Engineer: The surface this minibinder covers is a stretch of strands and adjoining loops on a glyoxalase-like domain protein from Actinomycetes.

The target sequence: MALKLTMIYQPVADLDRAVTFYRDTLGWDEAWRMGDTTAAFKIPDSEIEVMLDIPTDDPHGQSGFYEVADVDAYFAEKKDSVDFVVQPMDLPPIRYAAFKDPDGNVFRIYHSTDEAPEG

The starting binder: MSEEEERKERLEELREVLQEVLSELYREAKEEEDDPEALDNFRKRMMALAFKQGLGSDFYDYVIEEGVDFDEESLKKAARKFVKKKLGLD

Folding the sequences together gives this model.
């Protein structure tokens, strides 16, 4: 089952400072914001975004968000060989899980629960 | 059950309420938003909110500060207000 990278999660200590860097220093386009804790920027010439976030309780650090066709099927296929730090759960409007590689790097996987999965 | 297990169970209840509210708000946005890019950005904002590890704990603090009763109807109304505030829709 294929993984499609859609967003890069980047924890930041100061959102305003980070926004200034991405918007003014890099000249990237801001895509969206959530409150005063999160902002996303479009990576030029790409459909991938960087999500900048002030974490409150995030033990995972910098990571990728990957879309899959079916989170539960991916989990069932991999669960005996992969360390899932978050088992499949509903986080409307998505279904979500997370696993780590042998060095502790985290993969966040999801699929939209409001649309049919894409192949 | 230990005190830690009771807190974990309570937070799980609040996460379930938050999940229901997130689903409702997204369905409402789908009915009201005609611009596909705007709807997609709204979905991503909801994803960002849903991924925050402390969301349940933050909502619990909100419930206590606001004096919200621990019944399903009251919690759901509070959760809608809390989520809208986090998303900047208030």
């Amino acid at each position: 089952m294929a993984l499609k990278l859609t967003m890069i999660y980047q924890p930041v200590a100061d959102l305003d400072r980070a926004v200034t860097f991405y918007r003014d220093t890099l000249g990237w386009d801001e895509a969206w914001r959530m409150g005063d804790t999160t902002a996303a920027f479009k990576i030029p010439d790409s459909e991938i975004e960087v999500m900048l976030d002030i974490p409150t309780d995030d033990p995972h650090g910098q990571s990728g968000f990957y879309e899959v066709a079916d989170v539960d099927a991916y989990f069932a296929e991999k669960k005996d060989s992969v360390d899932f730090v978050v088992q499949p759960m509903d986080l409307p409007p998505i279904r979500y899980a997370a696993f780590k590689d042998p060095d502790g790097n985290v993969f966040r996987i999801y699929h939209s629960t409001d649309e049919a999965p894409e192949g | 059950m230990s005190e830690e297990e009771e807190r974990k169970e309570r937070l799980e209840e609040l996460r379930e309420v938050l999940q229901e509210v997130l689903s409702e708000l997204y369905r409402e946005a789908k009915e009201e938003e005609d611009d596909p890019e705007a709807l997609d950005n709204f979905r991503k904002r909801m994803m960002a909110l849903a991924f925050k590890q402390g969301l349940g704990s933050d909502f619990y603090d909100y419930v206590i500060e606001e004096g919200v009763d621990f019944d399903e109807e009251s919690l759901k109304k509070a959760a809608r207000k809390f989520v809208k505030k986090k998303l900047g829709l208030d």

Analyst: The binder lays its second helix across those strands, while its first helix meets the target around P92 and P93. All structures and binding effects here are computed, and only experiments could confirm them.

Engineer: Each trial is compared with the incumbent, the best design so far. In helix 2, R45 touches target W32, R33 and M34, and M47 touches target M7, I94 and Y110. Loop residue Q53 meets target D58. Rate R45→K + M47→W + Q53→I for binding.

Analyst: Neutral, by prediction, so the incumbent stays. K45 loses target R33, W47 trades target Y110 for F65 and P93, and I53 makes no lasting contact.

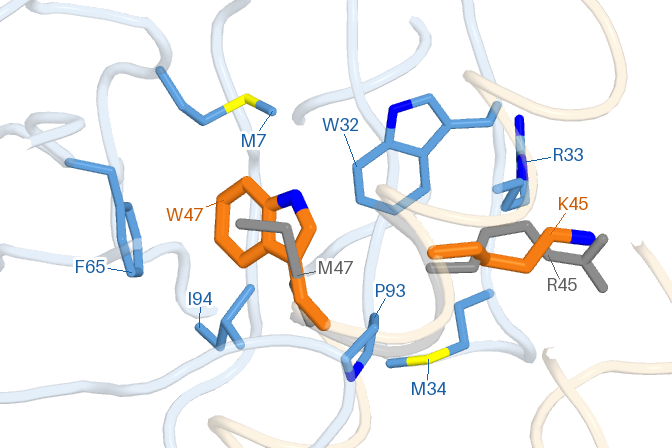
Binder M47→W and R45→K are shown near target M7, W32, F65 and I94, with old side chains gray, new ones orange and target residues blue. Throughout, dashed lines are the polar contacts of just the one model drawn; the text counts only contacts that most of the models share.

Engineer: Q19, in helix 1, touches target P92 and hydrogen-bonds to the target's D90 backbone. Does Q19→K + R45→K reduce affinity?

Analyst: No, predicted affinity stays about the same. Both positions lose backbone hydrogen bonds, but K19 still rests against target D90 and P92, and K45 against target W32 and R33, which may suffice.

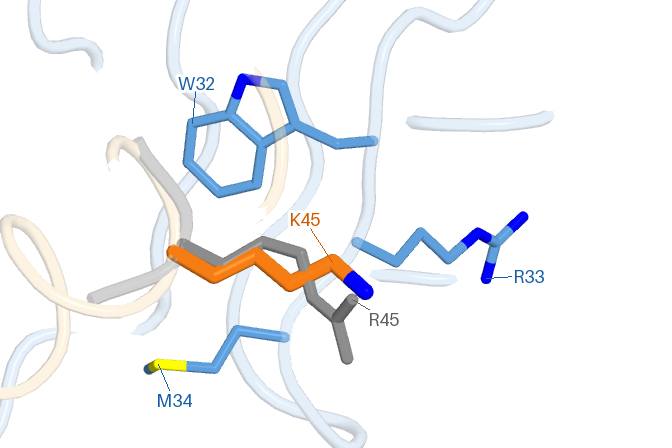
Binder R45→K is shown beside target W32, R33 and M34.

Engineer: Does R45→K alone lose affinity, given arginine's hydrogen bond to the target's R33 backbone?

Analyst: No, modelled affinity is preserved. Lysine drops that bond and target M34 but still lies against W32 and R33, so its long carbon stem probably does much of what arginine's does.

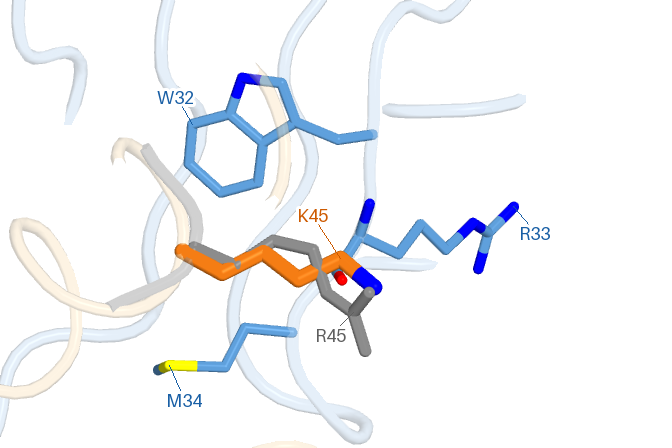
Target W32, R33 and M34 appear with binder R45→K.

Engineer: In helix 2, R43 touches target P93 and A50 touches target L91. Tell me plainly whether R43→F + A50→Q helps or harms.

Analyst: It helps predicted binding and becomes the incumbent. F43 spreads over target P93, I94, Y110 and S112, a largely nonpolar patch that plausibly suits a ring. Q50 keeps target L91 and hydrogen-bonds to the P92 backbone. Neither replacement can take the credit alone.

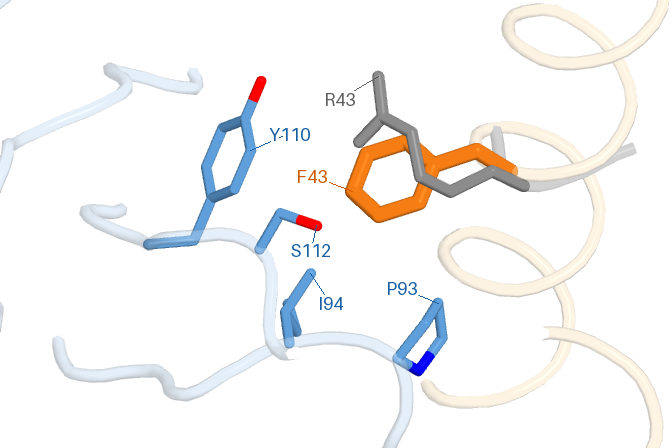
Binder R43→F is shown with target P93, I94, Y110 and S112.

Engineer: Y26 in helix 1 rests on target P93, and A48 in helix 2 on target W32 and M34. How do you rate Y26→K + A48→M?

Analyst: Very harmful, the prediction says. Yet K26 adds hydrogen bonds and a salt bridge to target D114, while M48 reaches target Y9, M51 and D53 and leaves W32. The added contacts don't explain the drop, though crowding at binder position 48 or losing the tyrosine ring might.

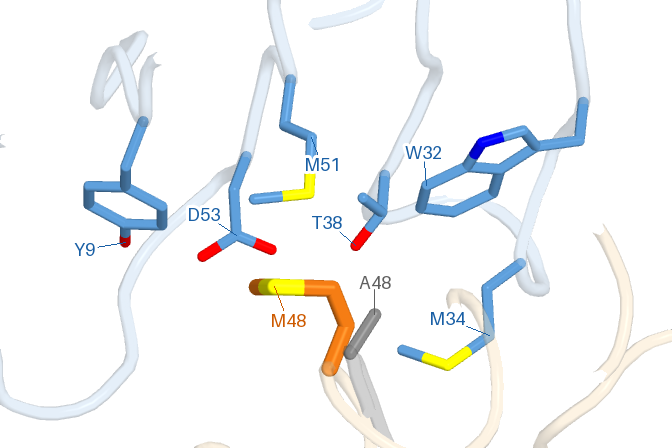
Binder A48→M appears among target Y9, W32, M34, M51 and D53.

Engineer: In helix 2, K44 lies against target M7 and W32 and forms a salt bridge with E49. Binder M47 touches target M7, F65, I94 and Y110. Does K44→I + M47→F reduce affinity?

Analyst: Yes, predicted affinity falls sharply, and the binder has no reliable placement. Isoleucine cannot keep the salt bridge, and phenylalanine is less flexible than methionine. Either could be responsible.

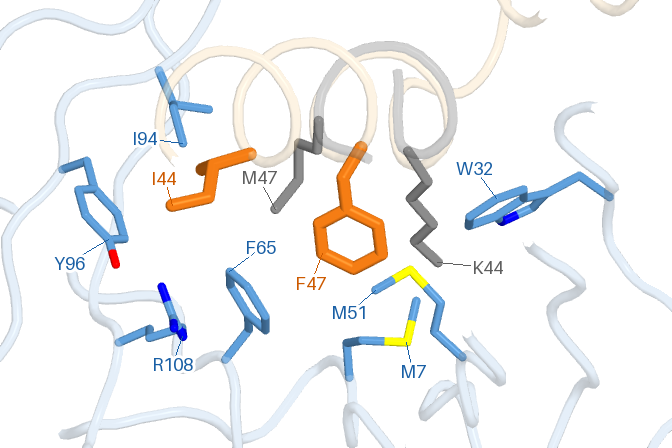
Binder K44→I and M47→F are shown with target M7, W32, F65 and I94.

Engineer: Binder Q50 touches target L91 and bonds to the P92 backbone. Does the Q50→F variant lose affinity?

Analyst: Yes, a great deal is predicted to be lost. F50 still touches target L91 but cannot make the hydrogen bond. This lone replacement suggests that the backbone there needs a polar partner, or that a ring is too bulky.

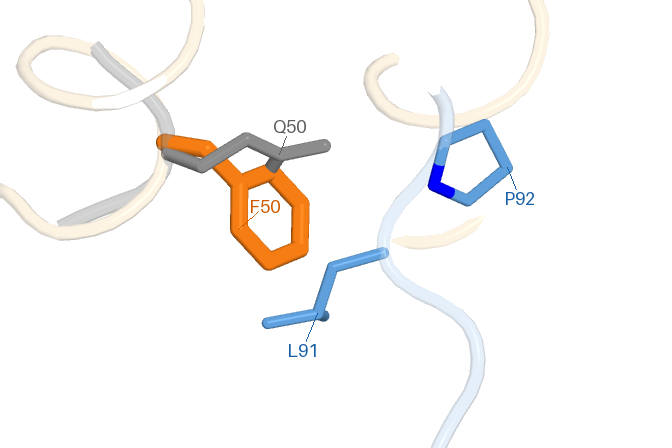
Binder Q50→F appears beside target L91 and P92.

Engineer: R27 in helix 1 pairs with target E115. In helix 2, K44 pairs with target E49, and L49 touches target M34. Does R27→K + K44→M + L49→P help or harm?

Analyst: It harms predicted binding severely, leaving no trustworthy bound arrangement. Proline tends to break helices, and the charge at binder position 44 is again gone, so there are at least two plausible causes.

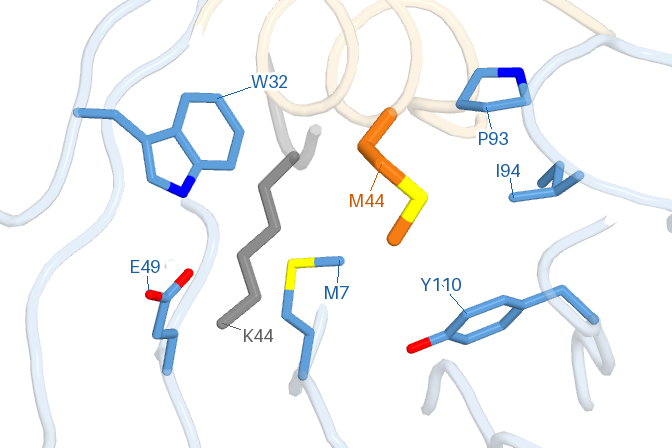
Binder K44→M is shown with target M7, W32 and E49.

Engineer: N41, in helix 2, touches target W32 and hydrogen-bonds to the A31 backbone. Binder A48 sits on target W32 and M34. Rate N41→V + A48→F.

Analyst: Harmful, as modelled. V41 keeps target W32 without the hydrogen bond, and F48 reaches target Y9, T38, M51 and D53. Binder E37 and R45 lose contacts too, so the ring may be shifting the helix.

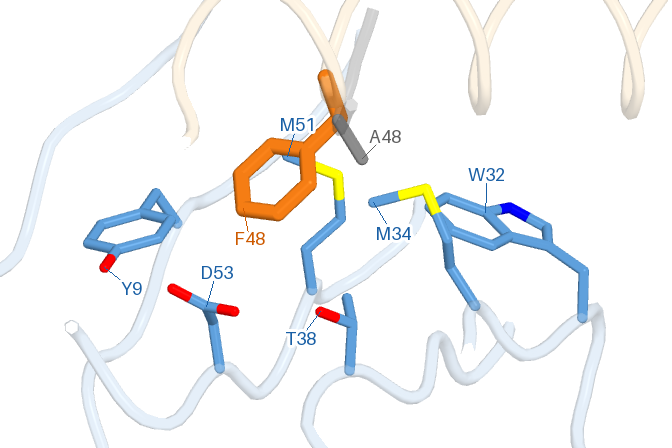
Binder A48→F appears among target Y9, W32, M34, T38, M51 and D53.

Engineer: F51, at the end of helix 2, touches target F65, L91, I94 and Y96. Does F51→T reduce affinity?

Analyst: No, it raises predicted affinity and joins the incumbent. T51 keeps only target F65 and Y96. A smaller side chain may let the helix settle better, and binder D40 no longer sits near the like charge of target E49.

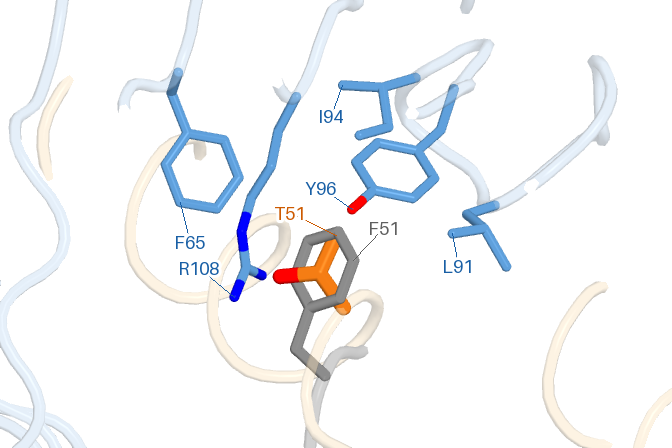
Binder F51→T is shown with target F65, L91, I94, Y96 and R108.

Engineer: Binder A48 now touches target W32, M34 and M51, while K86 in helix 4 only grazes target M34 and G35. Does A48→I + K86→V lose affinity?

Analyst: Yes, computed affinity drops. V86 remains marginal, and I48 leaves target W32 while gaining Y9 and F65. Binder K52 and Q53 lose hydrogen bonds to target I54 and T56. Bulk at binder position 48 is again a suspect, though it is not isolated.

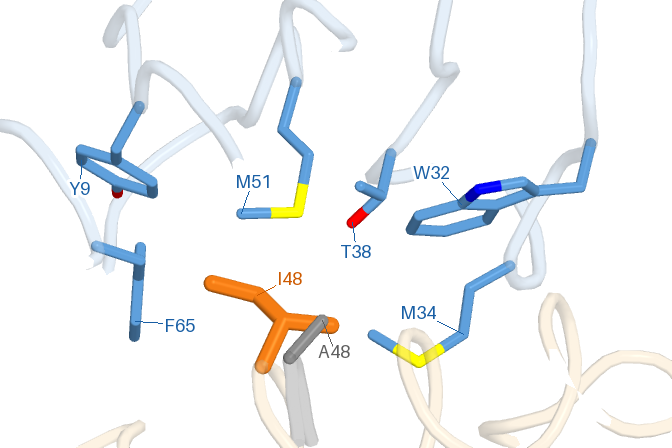
Binder A48→I appears among target Y9, W32, M34, M51 and F65.

Engineer: Binder M47 touches target F65, I94 and Y110. Loop residue Q53 meets target T56 and D58, and L87 in helix 4 meets target M34. Plainly, does M47→V + Q53→R + L87→R help or harm?

Analyst: It does major harm in the prediction, and the binder's position is too uncertain to read contacts. Valine may be too short for its nonpolar patch, and arginine may suit target M34 poorly, but the effects can't be separated.

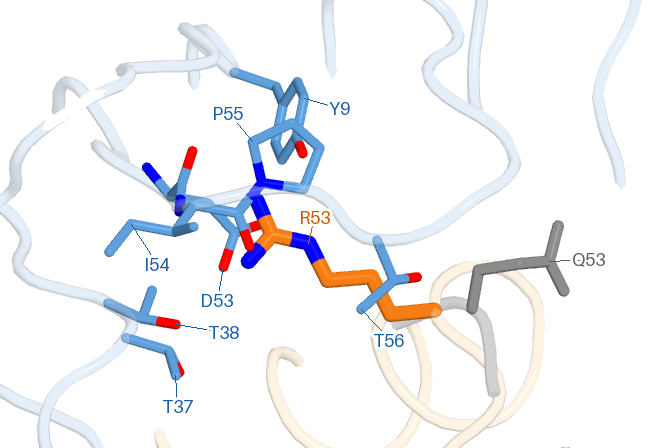
Binder Q53→R, overlaid on the earlier design's pose, is shown near target D53, I54, P55 and T56.

Engineer: E37, early in helix 2, forms a salt bridge with target K42. How does E37→R rate?

Analyst: It is expected to be neutral. R37 finds no stable partner, so that salt bridge probably contributes little, as is common for charge pairs exposed to water.

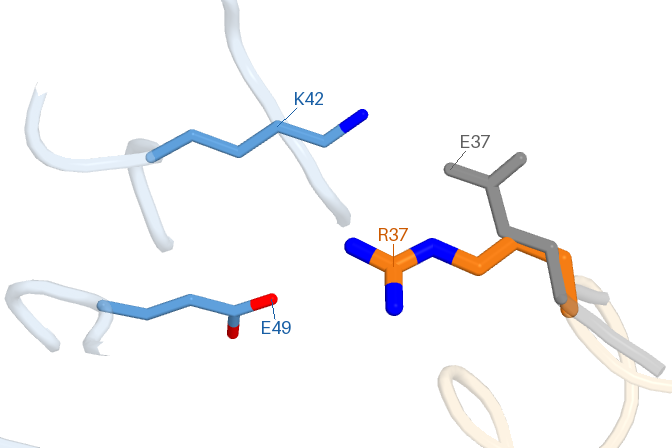
Binder E37→R is shown with target K42 and E49.

Engineer: In helix 2, F43 covers target P93, I94, Y110 and S112, and M46 touches target P93. Does F43→N + M46→V reduce affinity?

Analyst: Yes, the predicted reduction is large. Both new residues touch only target P93, and binder K44 loses target M7. Losing the ring's broad coverage is the likeliest reason, although valine, a poor helix former, may contribute.

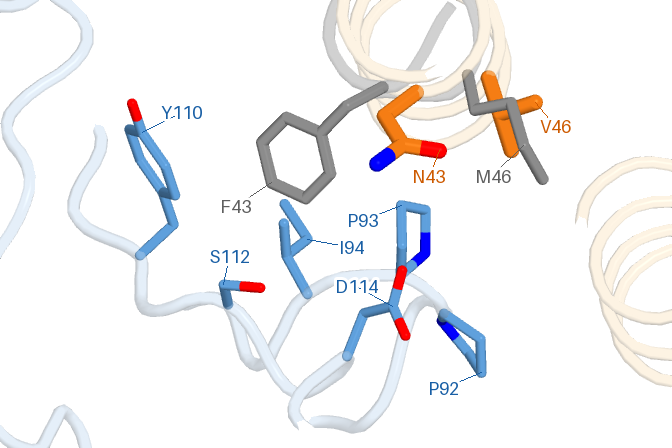
Binder F43→N and M46→V appear with target P93, I94, Y110 and S112.

Engineer: S23 in helix 1 just brushes target P92, and binder M46 rests on target P93. Does the S23→W + M46→W variant lose affinity?

Analyst: No, predicted affinity holds, and the incumbent stays. W23 lies against target P92 and P93, and W46 against P93. This edge seems to accommodate large rings without rewarding them.

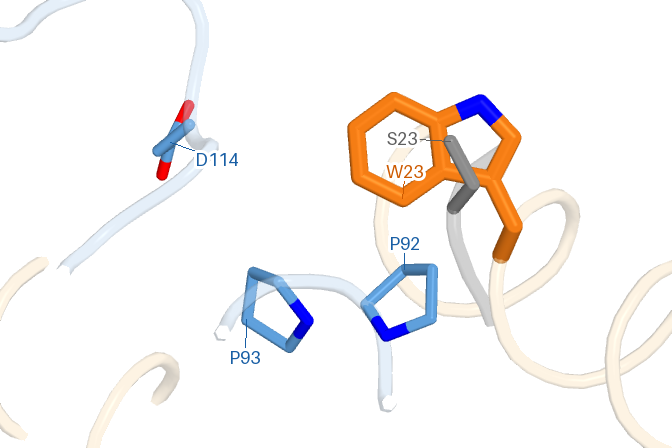
Binder S23→W is shown near target P92, P93 and D114.

Engineer: L22 in helix 1 makes only slight contact with target P92. Tell me whether L22→Y helps or harms.

Analyst: Neither, really, as computed. Y22 hardly reaches target P92 either, which probably explains the indifference.

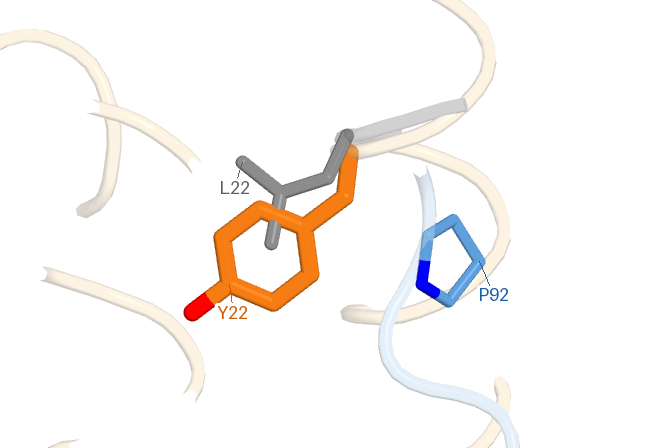
Binder L22→Y appears beside target P92.

Engineer: Binder Q19 now skims target D90, L91 and P92, and binder R45 lies on target W32 and R33. Rate Q19→W + R45→W.

Analyst: Harmful, by prediction. W19 touches target P92, and W45 adds target M34 and a bond to the R33 backbone. However, binder E37, N41 and A48 lose their links to target K42, A31 and W32, respectively. Fitting the rings may displace their neighbors.

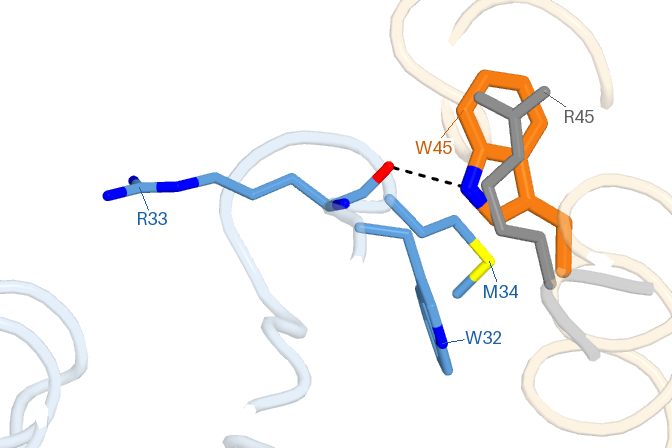
Binder R45→W is shown with target W32, R33 and M34.

Engineer: Binder Q19, L22 and S23 all sit at the limit of contact with target P92. Does Q19→K + L22→M + S23→A reduce affinity?

Analyst: No, modelled affinity rises, and this becomes the incumbent. K19 hydrogen-bonds to the target's D90 backbone and, like A23, rests on target P92, while M22 remains peripheral. Binder K86 gains a backbone bond to target G35. Alanine may also steady helix 1, but the gain belongs to the whole set.

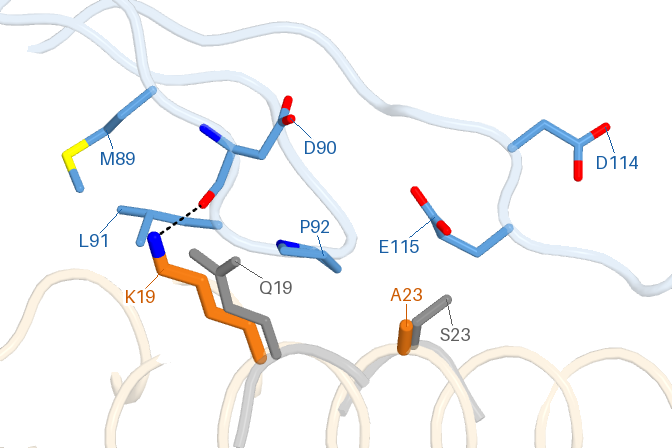
Binder Q19→K and S23→A appear near target D90, L91 and P92.

Engineer: In this incumbent, R45 touches target W32 and R33 and bonds to the R33 backbone. Does R45→K lose affinity here?

Analyst: No, affinity is predicted to be preserved, and arginine stays. K45 keeps the bond and touches target W32 and M34, again suggesting that either long, basic side chain serves.

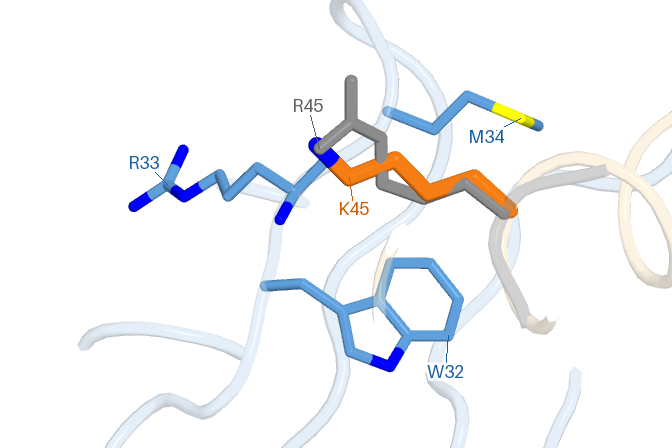
Binder R45→K is shown against target W32, R33 and M34.

Engineer: Which design is best overall?

Analyst: The one carrying Q19→K + L22→M + S23→A + R43→F + A50→Q + F51→T. It is predicted to bind far better than the starting binder, with a confidently modelled interface.

Its sequence: MSEEEERKERLEELREVLKEVMAELYREAKEEEDDPEALDNFFKRMMALQTKQGLGSDFYDYVIEEGVDFDEESLKKAARKFVKKKLGLD

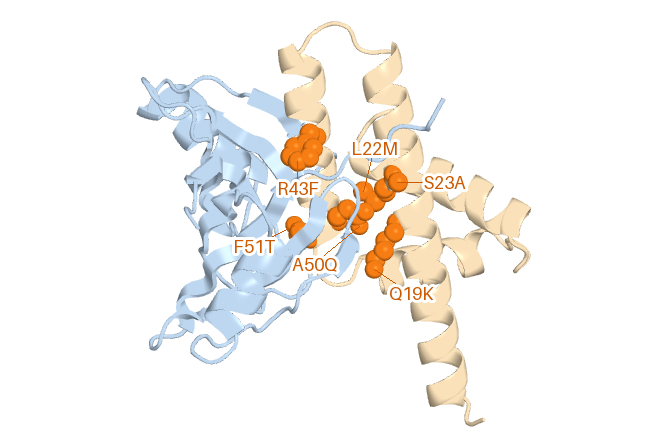
The whole final complex is shown with the target pale blue, the binder pale orange and side chains that differ from the start as orange spheres.

Engineer: What does this target want from a binder?

Analyst: The predictions favor an interface carried by helix 2. They favor an aromatic ring at binder position 43 over target P93, I94 and Y110, and glutamine at 50 to bond with the target's P92 backbone. At binder position 51, threonine does better than phenylalanine against target F65 and Y96, despite touching less.

They also favor keeping binder K44 paired with target E49, flexible M47 on its nonpolar patch, and small A48 against target W32 and M34, though that evidence comes from combined replacements. In helix 1, K19, M22 and A23 are favored together near target P92. Binder position 45 accepts arginine or lysine, and 37 tolerates charge reversal.

The predictions argue against phenylalanine at binder position 50 and, less directly, against bulk at 48, a small polar residue at 43, an uncharged 44 or proline inside helix 2. Extra contacts from a larger side chain are a poor guide when its neighbors lose theirs.